# Fitting a nanobody to a charged surface on a Toprim domain

How can a binder settle against a surface where positive, negative and nonpolar side chains sit close together? The site in question, on a Toprim domain-containing protein from Planococcaceae, mixes arginines, aspartates and alanines along a helix, beside a strand carrying valine and histidine. Any side chain placed there has to suit both the space and the neighboring charges.

Target sequence: MHAVLVVEGKTDARAVRRVVHSNVAILQTYGTMSEYDIEQLLEPYESEPLFTMFDRDRTGDRLRAQCDALFFEAVHLVPPEPNVEVAETPPDVLRLIVAPYYALRKKDWL

Starting nanobody (VHH) sequence: EVQLVESGGGVVQPGGSLRLSCVASRIDFSSNIMAWYRQTPGNQRDWLATILLDGDAQYADSVKGRFTVSRDNAKNTVYLQMNSLRPEDTALYYCRDSNRNYWGQGTLVTVSS

Predicted starting complex, target first:
């Protein structure tokens, strides 16, 4: 199954690429975006399982809320405390976040 | 297993107020973004409000100024204060754990004269 994972930026994308299946489409929001911009980004993927992983901060909270309002089926993954930035979250912690979701996790590393 | 339990629904006259509660169990509530939705028969669930980790909130235009969402992380509870209720607010109200896409069973609000 082809899943979509939305992250904030390039370093976040690099970090999550290491822990998700190769067929997961990773999309970047480039920080704060309008609702229109988010709709345009996600329009090609409206029928796909949608996940987000944004930083544990004010910008990430607003992006999650925007995506939630537009795509009520979205699943929001958040770095557990004390982590704030996705890019700075240890890979083994990122693995634990994605592990419950078959559409995201790598099968060959288990 | 994550559980979300809504309460506080009931029958109220137009112009009245209700306070809904949603108690979450078996989650790290302080890490979760919580939202309220409502649903009328035959329709999709409508987003109403989202409360962020820091307690800041966002609202749909249809309820802005009348509804207030708040959270008490110590009690694993999110609230929806609904004022100036109208017949069109009649619906089944759901809370949602947006991080993990869990939904409660809903609490019914009926606004009628």
């Amino acid at each position: 199954m082809h899943a979509v994972l939305v992250v904030e930026g390039k370093t976040d994308a690099r970090a999550v690429r290491r822990v998700v299946h190769s067929n997961v489409a990773i999309l970047q929001t480039y920080g704060t975006m309008s609702e229109y911009d988010i709709e345009q980004l996600l329009e090609p993927y409206e029928s796909e399982p949608l996940f987000t992983m944004f930083d544990r901060d004010r910008t990430g909270d607003r992006l999650r809320a925007q995506c939630d309002a537009l795509f009520f089926e979205a699943v929001h993954l958040v770095p557990p405390e004390p982590n704030v930035e996705v890019a700075e979250t240890p890979p083994d912690v990122l693995r634990l976040i994605v592990a419950p979701y078959y559409a995201l996790r790598k099968k060959d590393w288990l | 297993e994550v559980q979300l339990v809504e309460s506080g629904g009931g029958v109220v006259q137009p112009g009245g107020s209700l306070r809904l509660s949603c108690v979450a169990s078996r989650i790290d509530f302080s890490s979760n973004i919580m939202a309220w939705y409502r649903q009328t028969p035959g329709n999709q669930r409508d987003w109403l409000a989202t409360i962020l980790l820091d307690g800041d909130a966002q609202y749909a235009d249809s309820v802005k100024g009348r509804f207030t969402v708040s959270r008490d992380n110590a009690k694993n509870t999110v609230y929806l204060q609904m004022n100036s209720l109208r017949p069109e607010d009649t619906a089944l109200y759901y809370c949602r754990d947006s991080n993990r896409n869990y939904w409660g069973q809903g609490t019914l609000v009926t606004v009628s004269s």

Residues are numbered sequentially along each chain, not by an antibody scheme. All structures are modeled, and every binding outcome is a prediction drawn from those models, not a measurement. Each variant mutates the current lead, the best nanobody so far, and is compared with it.

## 1. R96G/N101F

Does the R96G/N101F variant represent a predicted improvement in binding?

Result: No, a large regression. In the lead's CDR3, R96 forms a salt bridge with target D68 and a hydrogen bond to the backbone of target A74, while N101 rests against target V75. Glycine has no side chain to replace arginine's, and phenylalanine needs more room than asparagine. The variant has no reliable modeled pose, and either mutation could be responsible.

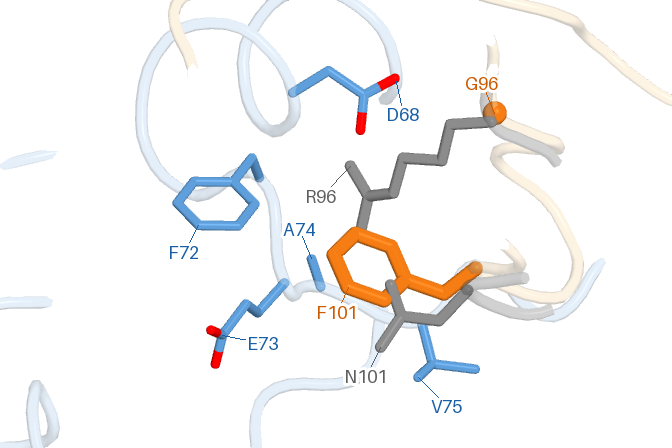
R96G/N101F near target D68, A74 and V75, with old side chains in gray, new ones in orange and target residues in blue. These views use one predicted model apiece and draw its polar contacts as dashes; the text goes by what most predictions agree on, which may be fewer bonds.

## 2. D56Y/N99S

Is D56Y/N99S likely to make the binder stickier toward the target?

Result: No, it is predicted to be less sticky. The binder's D56, in CDR2, pairs with target R58 and R62, and its N99, in CDR3, lies against target V78. Tyrosine gives up the negative charge and serine has less reach. Both losses could matter, but the variant's placement is too uncertain to show how.

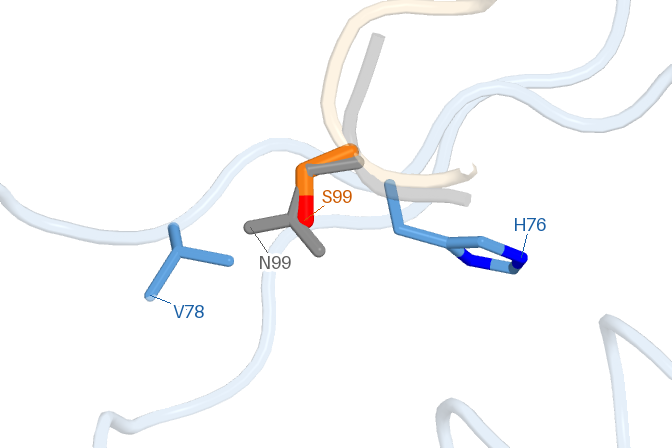
N99S beside target H76 and V78.

## 3. L53H

If the L53H variant were made, would it be expected to lose grip on the target?

Result: No, its predicted grip stays about the same. Leucine at this CDR2 position only grazes target D61, and so does histidine. The position seems to lie at the rim of the interface, where a more polar side chain changes little. The lead keeps L53.

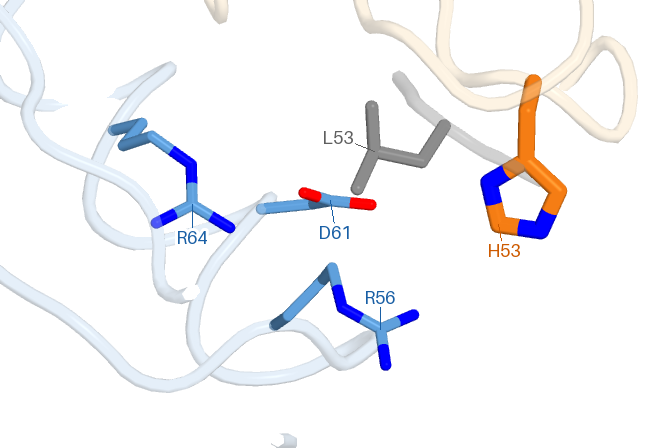
L53H near target R56, D61 and R64.

## 4. R96I/S98R

Is R96I/S98R predicted to be worse at binding than the current lead?

Result: Yes, it is worse. Both CDR3 residues engage target D68, R96 through a salt bridge and S98 through a hydrogen bond. The variant in effect moves the arginine two places along the loop, and no convincing pose emerges. A nearby positive charge is apparently not enough, though the two mutations cannot be judged separately.

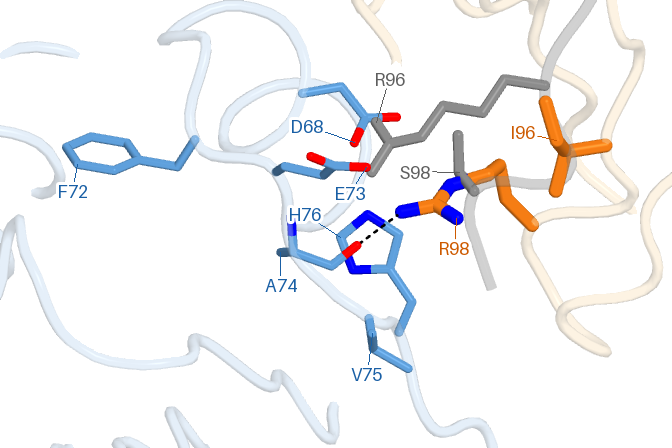
R96I/S98R near target D68, A74 and H76.

## 5. I33E

Does I33E improve predicted binding?

Result: No, it is a large regression. The binder's I33, in CDR1, packs against D61 and R64 of the target helix. Glutamate might look like a partner for R64, but it would also bring a negative charge close to D61 and remove nonpolar surface. That is a plausible reason why the model cannot settle this variant on the target.

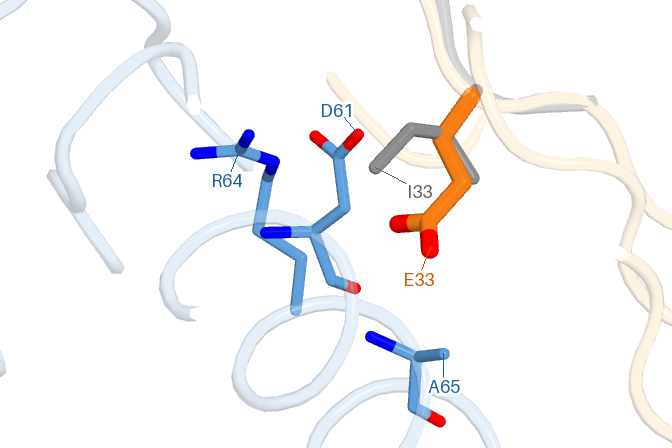
I33E overlaid on the lead's pose, with target D61, R64 and A65.

## 6. D54S

Is D54S likely to make the binder stickier?

Result: No, it is likely less sticky. In CDR2, D54 forms a salt bridge with target R58. Serine can make hydrogen bonds but has no charge to offer the arginine. The variant's pose is uncertain, and the missing ion pair is the simplest explanation.

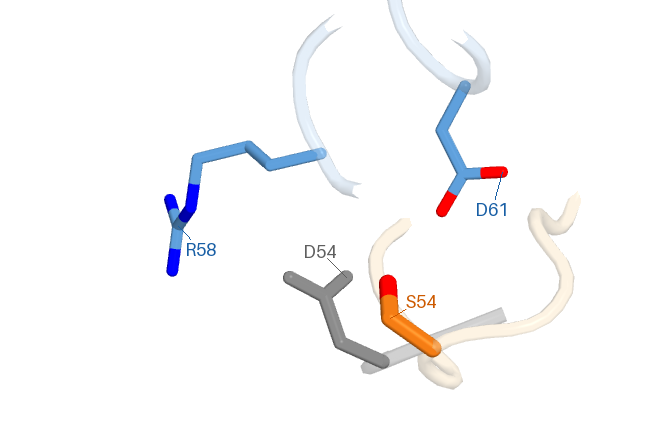
D54S near target R58 and D61.

## 7. I33L

Would the I33L variant be expected to lose grip on the target?

Result: No, its predicted grip tightens. Isoleucine lies against target D61 and R64, whereas leucine lies against R64 and A65. The two residues are equal in size and both nonpolar, but leucine branches farther from the backbone. That shape may fit better against the alanine's methyl group and the arginine's hydrocarbon stem. I33L is carried forward in the new lead.

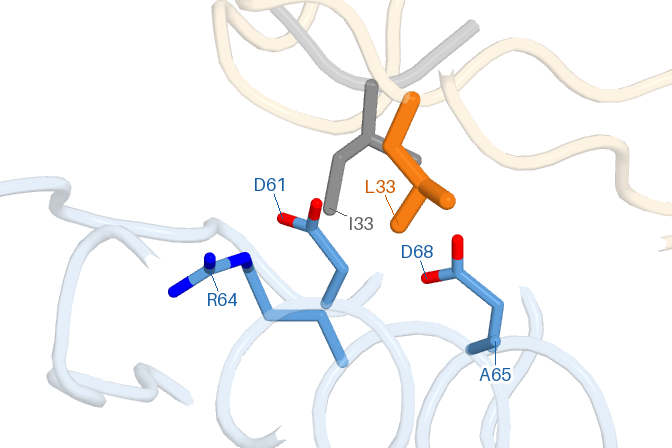
I33L with target D61, R64, A65 and D68.

## 8. R96Y

Is R96Y predicted to bind worse than the current lead?

Result: Yes, far worse. Tyrosine is large and can donate a hydrogen bond, but it cannot reproduce arginine's salt bridge to target D68 and is unlikely to mimic its bond to the A74 backbone. No dependable pose is found. With R96 changed alone, this variant suggests that its loss also contributes in variants 1 and 4.

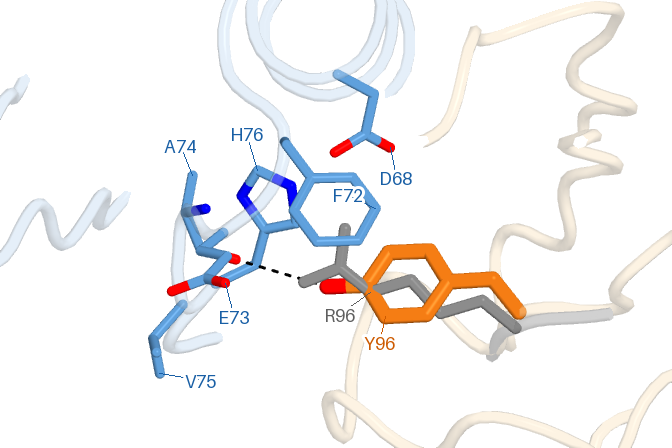
R96Y near target D68, F72 and A74.

## 9. D54W

Does D54W represent a predicted improvement in binding?

Result: No, a regression. Tryptophan trades the salt bridge with target R58 for packing against target R56, D57, R58 and D61, and the binder shifts. Binder S31 and T50 gain hydrogen bonds to target R56 and D68, respectively, and binder L52 meets A65. However, L33 leaves A65, and salt bridges break between binder D56 and target R62 and between binder R45 and target E73. Broader contact apparently does not repay the lost charge pairing.

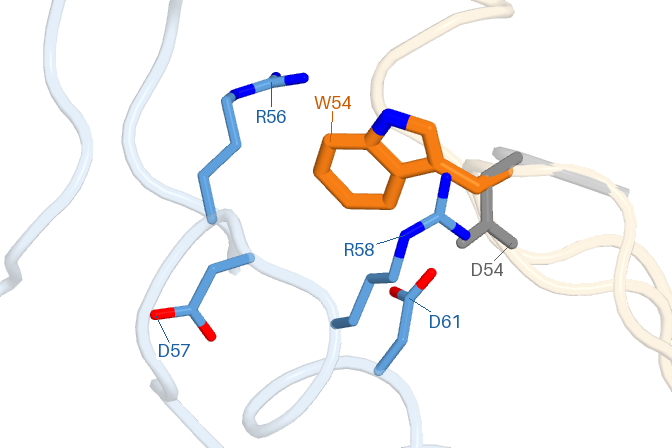
D54W with target R56, D57, R58 and D61, the previous binder overlaid on the new pose.

## 10. D54Q

Is D54Q likely to make the binder stickier?

Result: No, it is likely far less sticky. Glutamine is polar, but it is neutral and longer than the aspartate that pairs with target R58. The model offers no trustworthy placement. Serine, tryptophan and glutamine all fall short here, which points to the charge, although the contacts do not explain why glutamine costs the most.

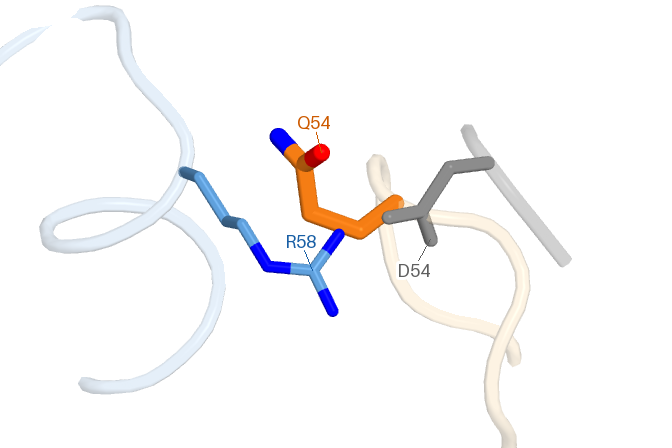
D54Q overlaid on the lead's pose, beside target R58.

## 11. N101Y

Would the N101Y variant be expected to lose grip?

Result: Yes, its predicted grip loosens greatly. In the current lead, N101 lies against target V75 and hydrogen-bonds to the backbone of target H76. A compact amide suits the edge of a strand, where backbone groups are available as partners. A tyrosine ring probably cannot fit the same way, and the pose becomes unreliable.

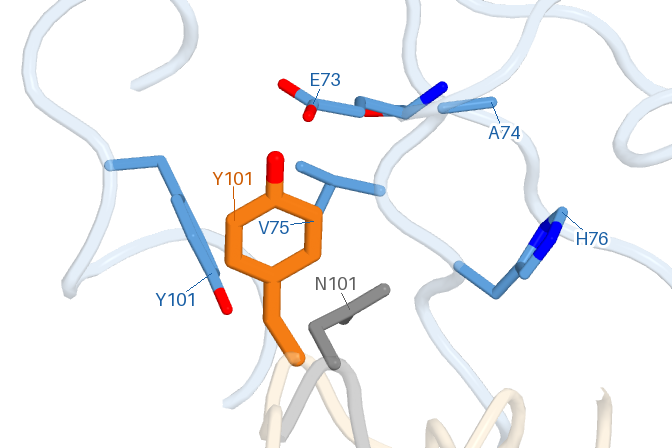
Binder mutation N101Y overlaid on the lead's pose, near target A74, V75 and H76.

## 12. L52F

Is L52F predicted to be worse at binding than the current lead?

Result: No, it is better. In the lead's CDR2, L52 packs against target D61. Phenylalanine extends that contact to R62 and A65, its flat ring plausibly covering more of the helix without adding charge. Binder L33 also gains contact with target D61, and binder N101 with target H76, while binder R45 and W103 lose their contacts with target E73. L52F joins I33L in the new lead.

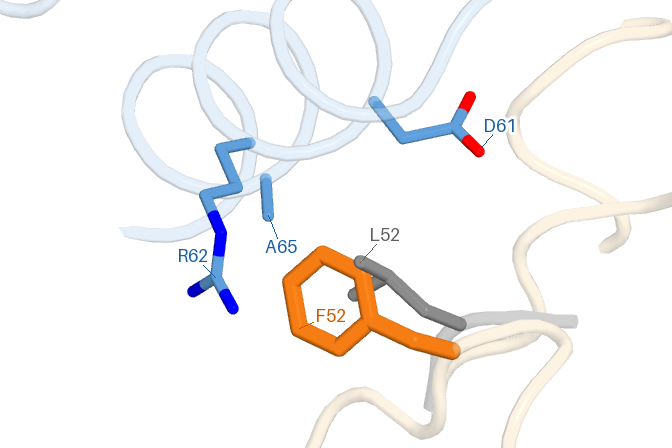
L52F with target D61, R62 and A65.

## 13. D54Y/D56R

Does D54Y/D56R improve predicted binding?

Result: No, it is a large regression. Both CDR2 aspartates form salt bridges with target R58 in this lead. The variant removes both negative charges and introduces a positive one near target R58 and R62. It has no well-defined pose, consistent with attraction giving way to repulsion, though each mutation's share is unknown.

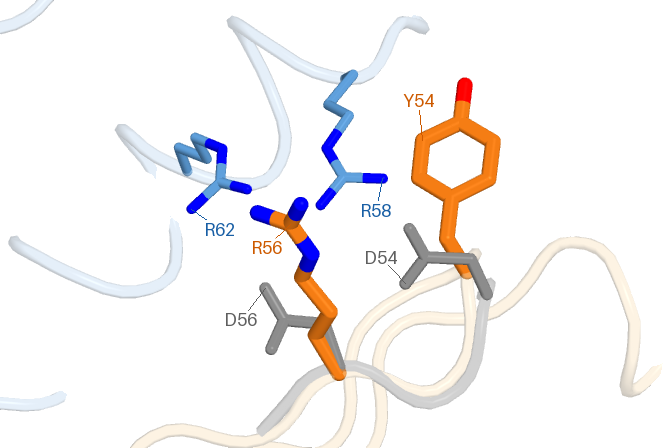
D54Y/D56R overlaid on the lead's pose, with target R58 and R62.

## 14. L33R

Is L33R likely to make the binder stickier?

Result: No, it is likely far less sticky. The binder's L33 now nestles against target D61, R64 and A65. Arginine could in principle pair with D61, but it would bring extra length and positive charge next to R64. The model cannot place the variant with confidence. Since glutamate also fares badly, this position seems to need a nonpolar side chain.

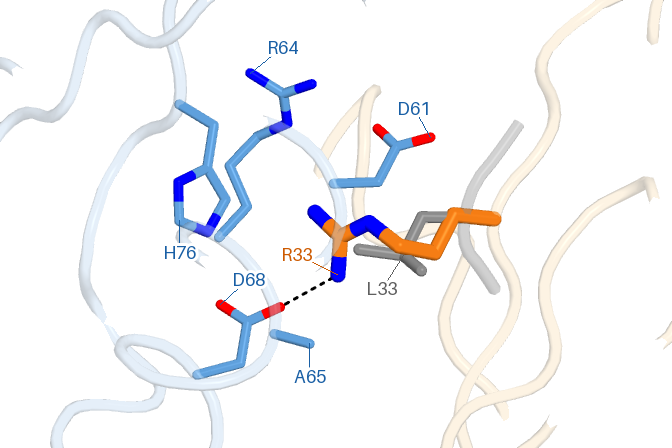
L33R near target D61, R64, A65 and D68.

## 15. L33E/T50I

Would the L33E/T50I variant be expected to lose grip?

Result: Yes, its predicted grip is much looser. Glutamate replaces the leucine packed against target D61, R64 and A65, while isoleucine replaces a CDR2 threonine that only brushes A65. No credible pose results. Glutamate at position 33 is costly by itself in variant 5, so this pair says little about T50I.

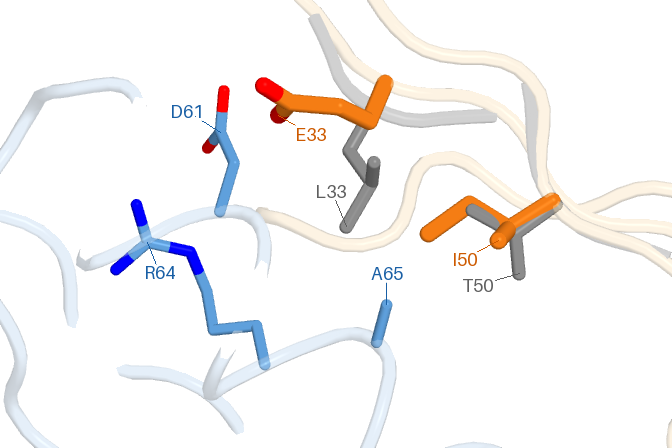
L33E/T50I overlaid on the lead's pose, with target D61, R64 and A65.

## 16. L53T/S98V

Is L53T/S98V predicted to bind worse than the current lead?

Result: No, it is far better. Like leucine before it, T53 makes only glancing contact with target D61. At position 98, serine's hydrogen bond to target D68 gives way to valine packing against target R64, D68 and H76. The binder's framework residue Y37 gains hydrogen bonds to the side chain and backbone of D68, while binder W47 loses contact with D68 and binder N99 loses a hydrogen bond to R64.

Valine may fill space that serine leaves open, with Y37 supplying D68 a polar partner. The contacts point toward S98V, but no variant tests it alone. Both mutations are carried into the new lead.

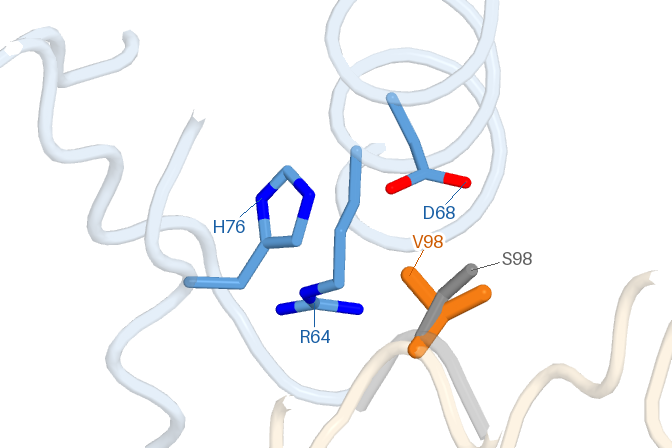
S98V with target R64, D68 and H76.

## 17. N99W/N101D

Does N99W/N101D represent a predicted improvement in binding?

Result: No, a large regression. In the lead, N99 touches target V78, while N101 packs against target V75 and H76 and hydrogen-bonds to the H76 backbone. Tryptophan adds considerable bulk, and aspartate keeps asparagine's shape but replaces its hydrogen-bond donor with a negative charge. Either could disturb CDR3 along the strand, and the pose is too doubtful to say which.

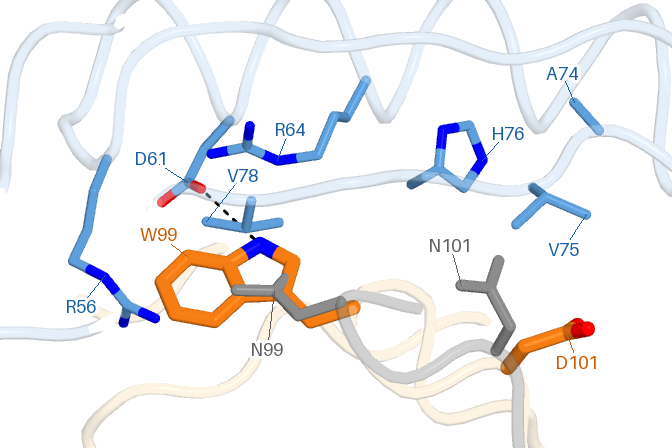
N99W/N101D near target V75, H76 and V78.

## 18. F52I/T53E

Is F52I/T53E likely to make the binder stickier?

Result: No, it is likely far less sticky. Phenylalanine spans target D61, R62 and A65, whereas isoleucine touches only R62. Glutamate at position 53 replaces a marginal contact with D61 by a salt bridge to target R58. Elsewhere, binder D56 pairs with R62, binder R96 packs against D68, and binder N99 hydrogen-bonds to R64. These gains evidently do not compensate. Losing the ring is a plausible cause given variant 12, but a cost from T53E cannot be excluded.

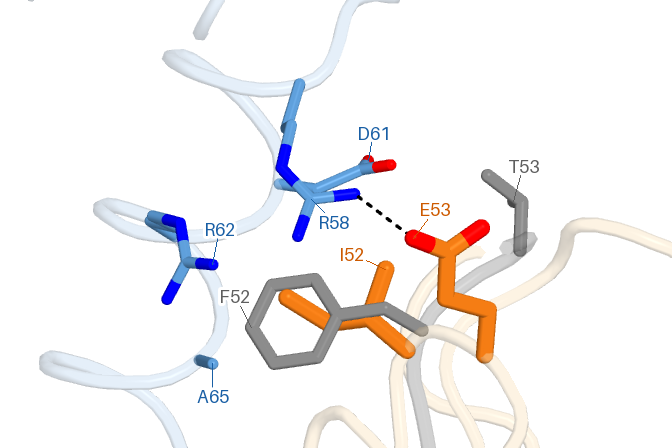
F52I/T53E with target R58, D61, R62 and A65.

## What this target wants from a binder

The best design overall is variant 16, which carries I33L/L52F/L53T/S98V. It has a confidently modeled interface and is predicted to bind far better than the starting nanobody.

Final sequence: EVQLVESGGGVVQPGGSLRLSCVASRIDFSSNLMAWYRQTPGNQRDWLATIFTDGDAQYADSVKGRFTVSRDNAKNTVYLQMNSLRPEDTALYYCRDVNRNYWGQGTLVTVSS

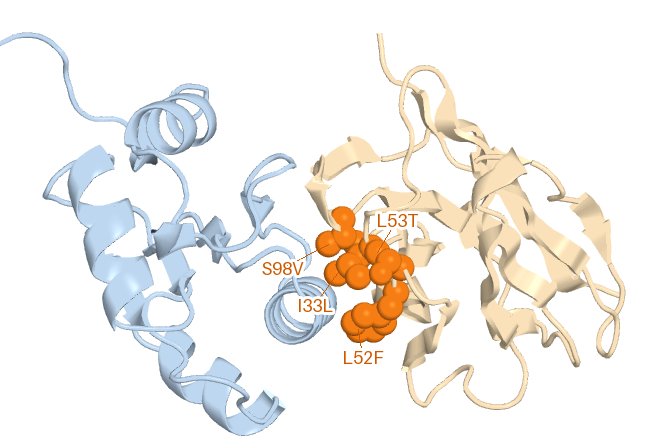
The final complex, with the target in pale blue, the binder in pale orange and side chains that differ from the start as orange spheres.

The predictions favor nonpolar side chains against the target helix, flanked by matched charges. Leucine at binder position 33 and phenylalanine at 52 together cover target D61, R62, R64 and A65. Valine at 98 continues the packing toward D68 and H76, though its benefit is seen only alongside L53T. Position 53 is peripheral in the final model.

On one flank, the predictions favor aspartates at binder positions 54 and 56 facing target R58, with the firmer evidence for 54. On the other, they favor arginine at 96 for target D68 and the A74 backbone, and a compact asparagine at 101 along the strand. Binder N99 touches target V78, and framework residues Y37, R45 and W47 complete the contact around target D68, A69 and F72.

The predictions argue against either charge at position 33, neutral replacements for D54 or R96, and an aromatic ring at 101. They also warn that an added salt bridge or a larger side chain can accompany weaker binding when established packing or charge pairing is given up.